Student: The target is a PH domain-containing protein from Neoptera. Every structure and every binding effect we discuss is a computed prediction, not a measurement.
Target sequence: MFGLFNGVLNASPSGYIPEMEQIISQLERGTLVTKFSWRKKAERKTTLAIRRETRQIVWTRPGPTTKTTFDGAVNLGEVKEVRLGKNSKDFEKWPEDAKKIESSKCFVVFYGNEFNLRVLSVAALSEAECELWIRGLKYLVKDAITAPYPLQVQAWLRREFYSMETPRETNQRVHEQRN
Starting minibinder sequence, the first parent sequence: MRRRKKLTYEEQERYIEEALELVKRAKDKEAAARRAAREYARKLEKYYGRRRVRRIYRRALELLLMQARVLSQ
I'd be much obliged if you could tell me whether L71R improves the affinity of this binder for the target. L71 is on the binder's helix 3 and has no steady contact with the target.

Tutor: No, predicted affinity drops, and by a large margin. The parent sequence stays as it is. The model can't place this variant reliably, so there are no new contacts to read, and the old ones don't explain the loss, since L71 wasn't holding the target. One possibility is that a charged arginine disturbs greasy packing within the binder itself.

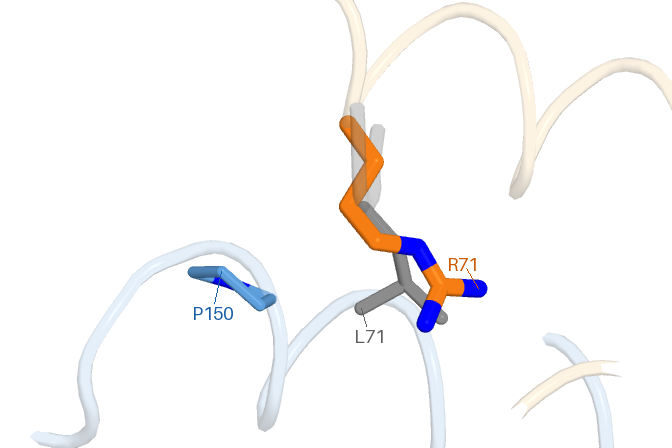
Close-up of L71R near the target's P150, with the variant laid onto the earlier design's pose: old side chain gray, new one orange, target blue. These views use one predicted model apiece and draw its polar contacts as dashes; the text counts only contacts that most of the models share.

Student: Is Q12L+L64V a neutral change as far as binding goes? Q12, on helix 1, lies against the target's Y162 and E165 and hydrogen-bonds to E165. L64, on helix 3, rests on the target's F161.

Tutor: No, it's predicted to be detrimental, strongly so, and the parent sequence is kept. Again the model offers no dependable pose. Q12L gives up a polar group that was bonded to E165, while L64V trims a side chain that covers F161. Either could hurt, and this design can't separate them.

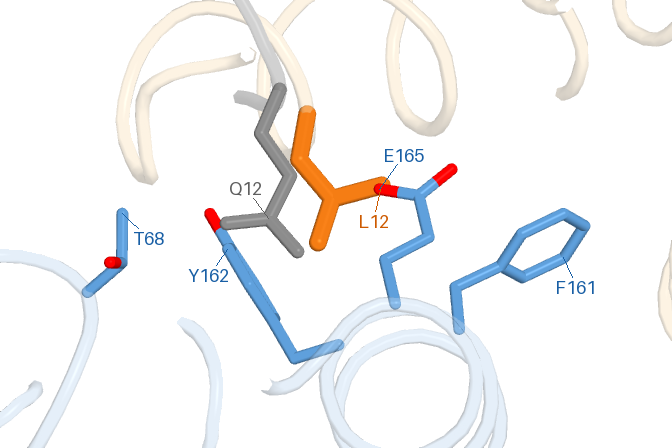
Close-up of Q12L beside the target's T68, F161, Y162 and E165, with the variant laid onto the earlier design's pose.

Student: If you can, please tell me: with the L7F+I56A+L64M variant, does the binder become less sticky toward the target? L7, in the loop before helix 1, sits against the target's E165. I56, on helix 3, only grazes the target's M164, and L64 covers F161.

Tutor: Yes, much less sticky by prediction, so the parent sequence doesn't change. No trustworthy placement comes out, which leaves the new contacts unknown. I56A removes greasy bulk and the other two substitutions reshape it, so a poorer fit is a fair guess, but the blame can't be divided among them.

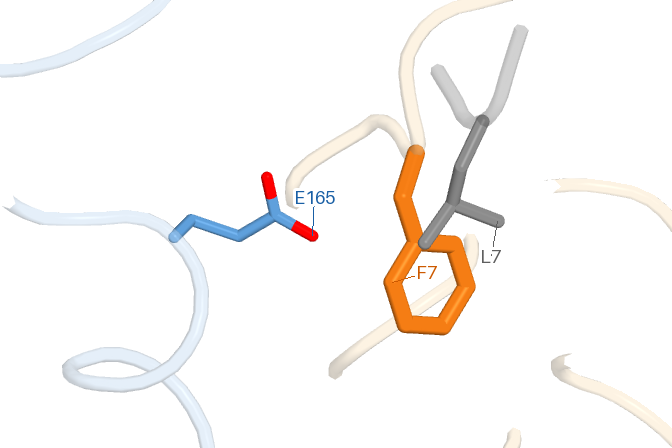
Close-up of L7F next to the target's E165.

Student: What happens to affinity for the target when L44R is introduced into the binder? L44 is on helix 2 and makes only slight contact with the target's E165.

Tutor: Predicted affinity rises, and this design becomes the parent sequence. R44 forms a salt bridge with E165. Nearby, the binder's Y48 now hydrogen-bonds to E165 as well, and Y9 reaches the target's F70. The likely reason is charge: leucine has nothing to offer an acidic residue, whereas arginine carries the opposite charge.

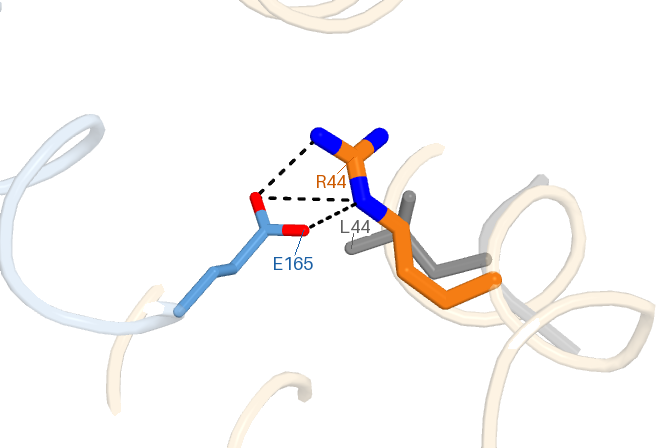
Close-up of L44R and the target's E165.

Student: Does L20F+A60Q+L64K improve the affinity? L20, on helix 1, lies on the target's L157 and R158. A60 and L64, both on helix 3, touch F161.

Tutor: No, predicted affinity drops sharply, and the L44R design remains the parent sequence. The pose can't be trusted, so the new contacts are unknown. A60Q and L64K both bring polar or charged groups to a spot that faces an aromatic ring, and L20F adds bulk. Any of these may be at fault.

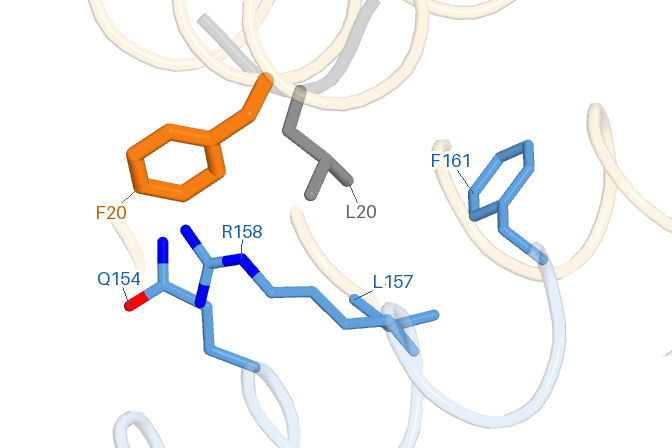
Close-up of L20F near the target's Q154, L157, R158 and F161, with the variant laid onto the earlier design's pose.

Student: Is I16T+L63M neutral? I16, on helix 1, nestles against the target's F161 and Y162. L63, on helix 3, covers W156, L157, E160 and F161.

Tutor: No, it's predicted to be detrimental, though this time the complex still has a readable pose. The parent sequence stands. T16 keeps both of its aromatic neighbors. M63 loses W156 and picks up M164, while elsewhere L20 lets go of R158 and Y9 swaps Y162 for T68. Threonine is smaller and more polar than isoleucine, so weaker greasy contact is plausible, but the two substitutions aren't separated.

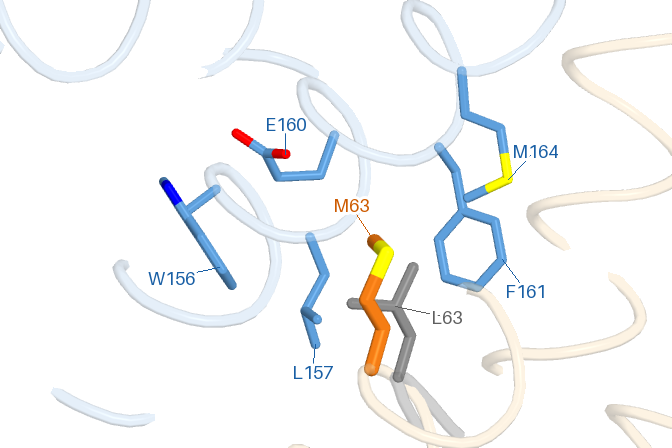
Close-up of L63M with the target's W156, L157, E160, F161 and M164.

Student: With K6R alone, does the binder become less sticky? K6 is in the loop before helix 1 and has no steady target contact.

Tutor: No, it's predicted to be about equally sticky, and the parent sequence is retained. R6 just brushes the target's T66, while V70, far away on helix 3, loses its touch on P150. Swapping one positive side chain for another at the edge of the interface probably changes little.

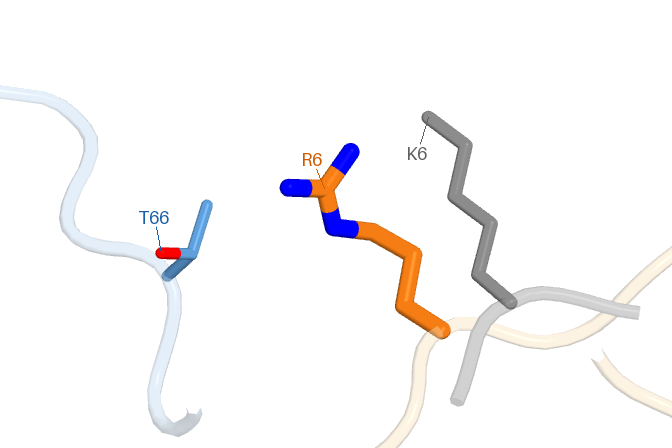
Close-up of K6R near the target's T66.

Student: What happens to affinity with E17D+Y40N+L63V? E17, on helix 1, has a salt bridge with the target's R158. Y40, on helix 2, lies on F161 and hydrogen-bonds to E165. L63 spans W156, L157, E160 and F161.

Tutor: Predicted affinity falls steeply, and the parent sequence is unchanged. There's no reliable pose to inspect. All three side chains get smaller: aspartate keeps the charge but is shorter than glutamate, asparagine lacks tyrosine's ring, and valine covers less than leucine. Lost reach and coverage would fit the result, with no way to rank the three.

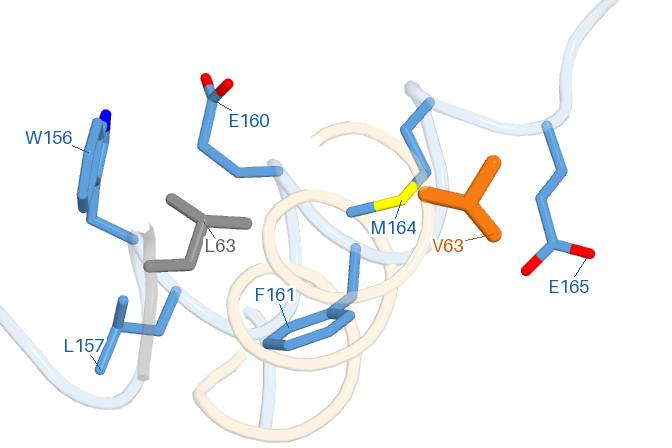
Close-up of L63V near the target's W156, L157, E160, F161, M164 and E165, with the variant laid onto the earlier design's pose.

Student: Now Y9R+Q12L: does it improve the affinity? Y9, on helix 1, hydrogen-bonds to the target's R51 and also touches R51, F70 and Y162. Q12 now touches only Y162.

Tutor: Yes, predicted affinity improves, and the pair joins the parent sequence. R9 leans on the target's K67, T68 and F70, although it also sits near R51, which has the same charge. L12 covers Y162 and part of E165. A greasy leucine suits an aromatic neighbor, which may help, but the gain belongs to the pair. Q12L also appeared in the failed design with L64V, so its effect seems to depend on its company.

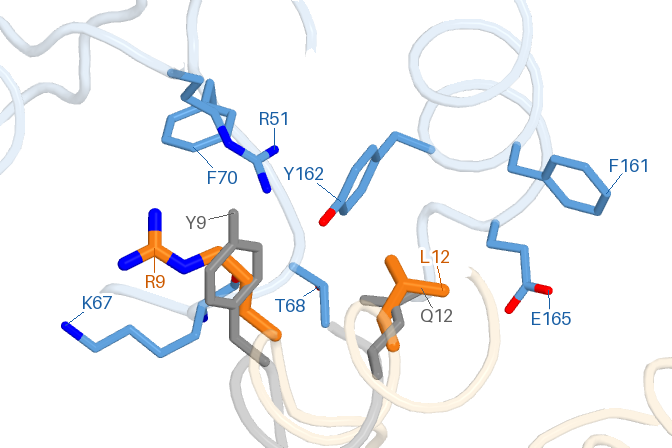
Close-up of Y9R and Q12L with the target's R51, K67, T68, F70, F161, Y162 and E165.

Student: Is K5R+E13R+M66F neutral? K5, in the first loop, has no steady target contact. E13, on helix 1, has a salt bridge with R51 and touches Y162, but sits near E53, another acid. M66, on helix 3, rests on W156.

Tutor: No, it's predicted to be beneficial, and all three substitutions are carried forward. R13 trades the bridge to R51 for one to E53, which removes the clash of two negative charges. F66 reaches V153 as well as W156, where an aromatic ring fits greasy company. R5 still touches nothing steadily. L20 also gains contact with F161. The credit is shared, since none of the three is tested alone.

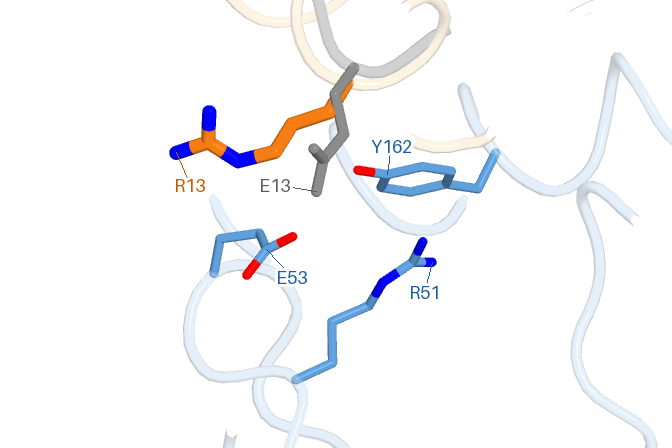
Close-up of E13R with the target's R51, E53 and Y162.

Student: With A26G+Q67N, does the binder become less sticky? A26 is in a loop away from the target, and Q67, on helix 3, lies on L157.

Tutor: No, about equally sticky by prediction, so the parent sequence stays put. N67 keeps L157 and adds a hydrogen bond to the target's Q154, while L20 loses F161. G26 still makes no steady contact. A small gain and a small loss may cancel out.

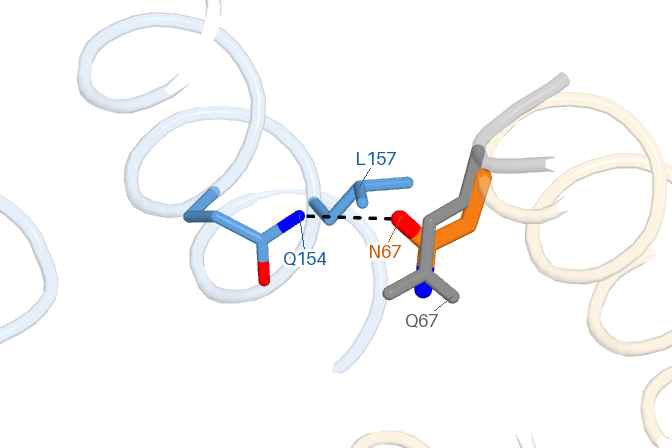
Close-up of Q67N with the target's Q154 and L157.

Student: What happens to affinity when R9E+R59K+L64I is introduced? R9 now hydrogen-bonds to the backbone of the target's K67 and T69 and touches F70. R59, on helix 3, has a salt bridge with E160 and lies on M164. L64 still covers F161.

Tutor: Predicted affinity falls by a large margin, and the parent sequence holds. The model gives no believable pose. R9E reverses the charge and shortens the side chain, so R9's backbone bonds may well be lost. R59K and L64I are milder on paper, but they can't be cleared.

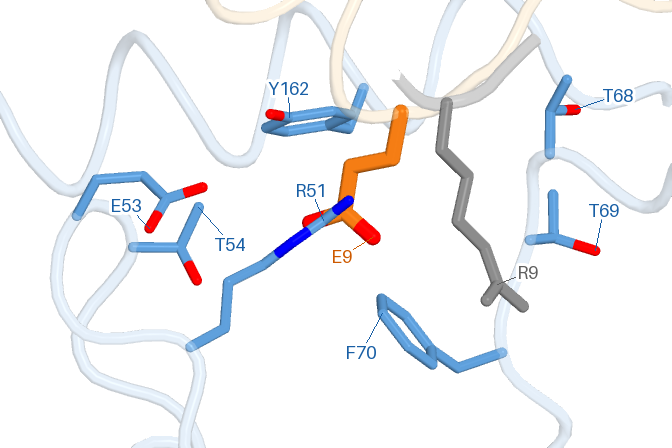
Close-up of R9E near the target's R51, E53, T54, T68, T69, F70 and Y162, with the variant laid onto the earlier design's pose.

Student: Does L20M+R44K+L64I improve the affinity? L20 touches L157 and F161, R44 lies along E165 and has a salt bridge with it, and L64 covers F161.

Tutor: No, predicted affinity drops heavily, and the parent sequence is kept. Here there is a pose, but it has shifted. M20 has no steady target contact, and I64 only skims L157 and F161. K44 keeps the salt bridge but not the broader contact with E165. R9 also loses its backbone hydrogen bonds. Weakened greasy contact around F161 is a likely factor, though the three substitutions remain tangled.

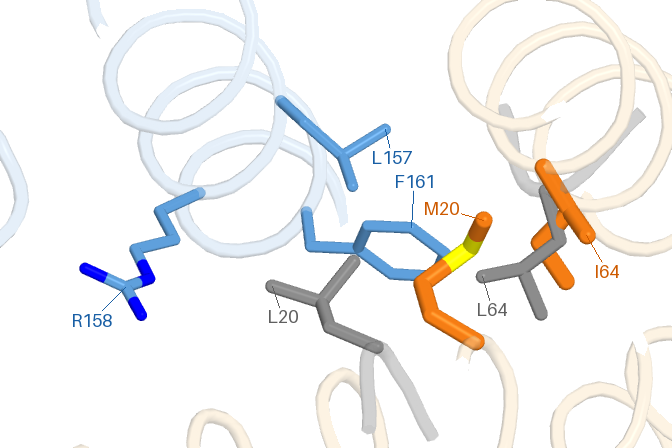
Close-up of L20M and L64I with the target's L157, R158 and F161.

Student: Is K6R+Y57H neutral? K6 still has no steady target contact, and neither does Y57 on helix 3.

Tutor: Yes, predicted to be neutral, and the parent sequence doesn't change. R6 gains a hydrogen bond to the target's T66, and H57 still touches nothing steadily. A single polar contact at the rim seems to add little here.

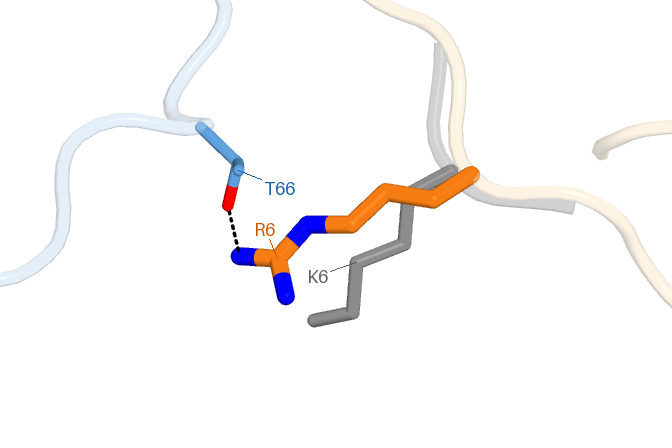
Close-up of K6R with the target's T66.

Student: And K6R by itself in this newer parent sequence: does the binder become less sticky?

Tutor: No, it's again predicted to be about equally sticky, so K6 stays. R6 makes only a glancing contact with T66, and L7 loses its touch on T68. As before, one positive side chain replaces another, with little apparent consequence.

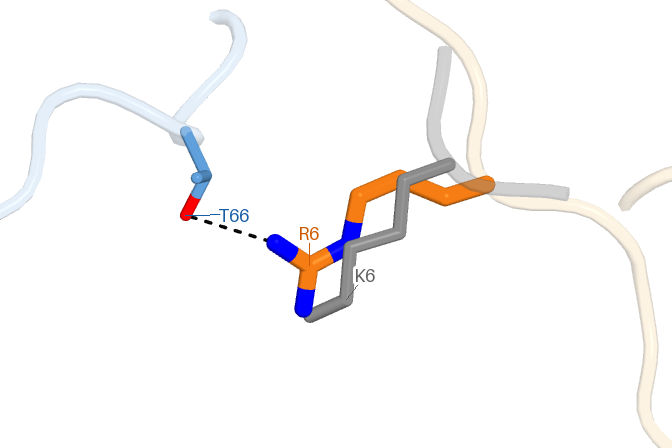
Close-up of K6R beside the target's T66.

Student: So which design is best overall?

Tutor: The one carrying L44R, Y9R+Q12L and K5R+E13R+M66F. It is predicted to bind far better than the starting sequence, with a confidently modelled interface.
Best design: MRRRRKLTREELRRYIEEALELVKRAKDKEAAARRAAREYARKREKYYGRRRVRRIYRRALELLLFQARVLSQ

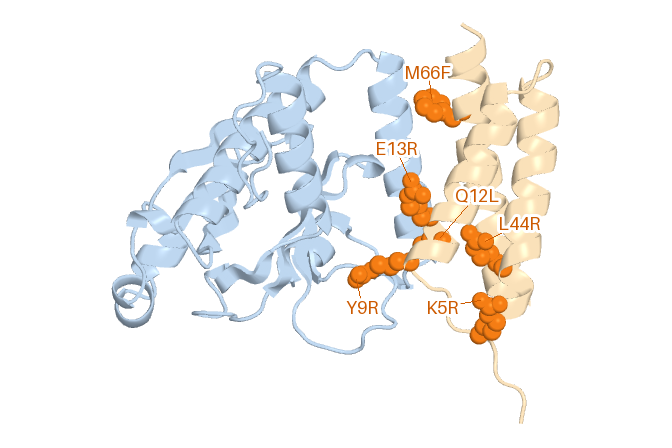
The whole final complex, target pale blue and binder pale orange, with the side chains that differ from the start as orange spheres.

Student: What does this target want from a binder?

Tutor: The predictions favor a greasy center ringed by matched charges. The center is the target's W156, L157, F161 and Y162, covered by the binder's I16, L20, A60, L63 and L64. Leucine looks best kept at 20, 63 and 64: every design that changes one of them is predicted to be worse, though always alongside other substitutions. Position 66 appears to suit an aromatic side chain, against V153 and W156, and position 12 a leucine against Y162, but both gains came in company.

At the rim, charge should oppose charge. Arginine at 44 for E165 has the clearest support, because it was tested alone. Arginine at 13 pairs with E53, R59 with E160, and E17 with R158. Arginine at 9 holds the backbone of K67 and T69, and glutamate there appears only in a failed design. Y40 is worth keeping for F161 and E165.

Positions 6 and 67 tolerate close relatives, so little is expected from them. What to avoid is shrinking the greasy center or putting charge into it, placing like charges together, and assuming that a residue without target contact is free to change: L71R, tested alone, is predicted to be very costly.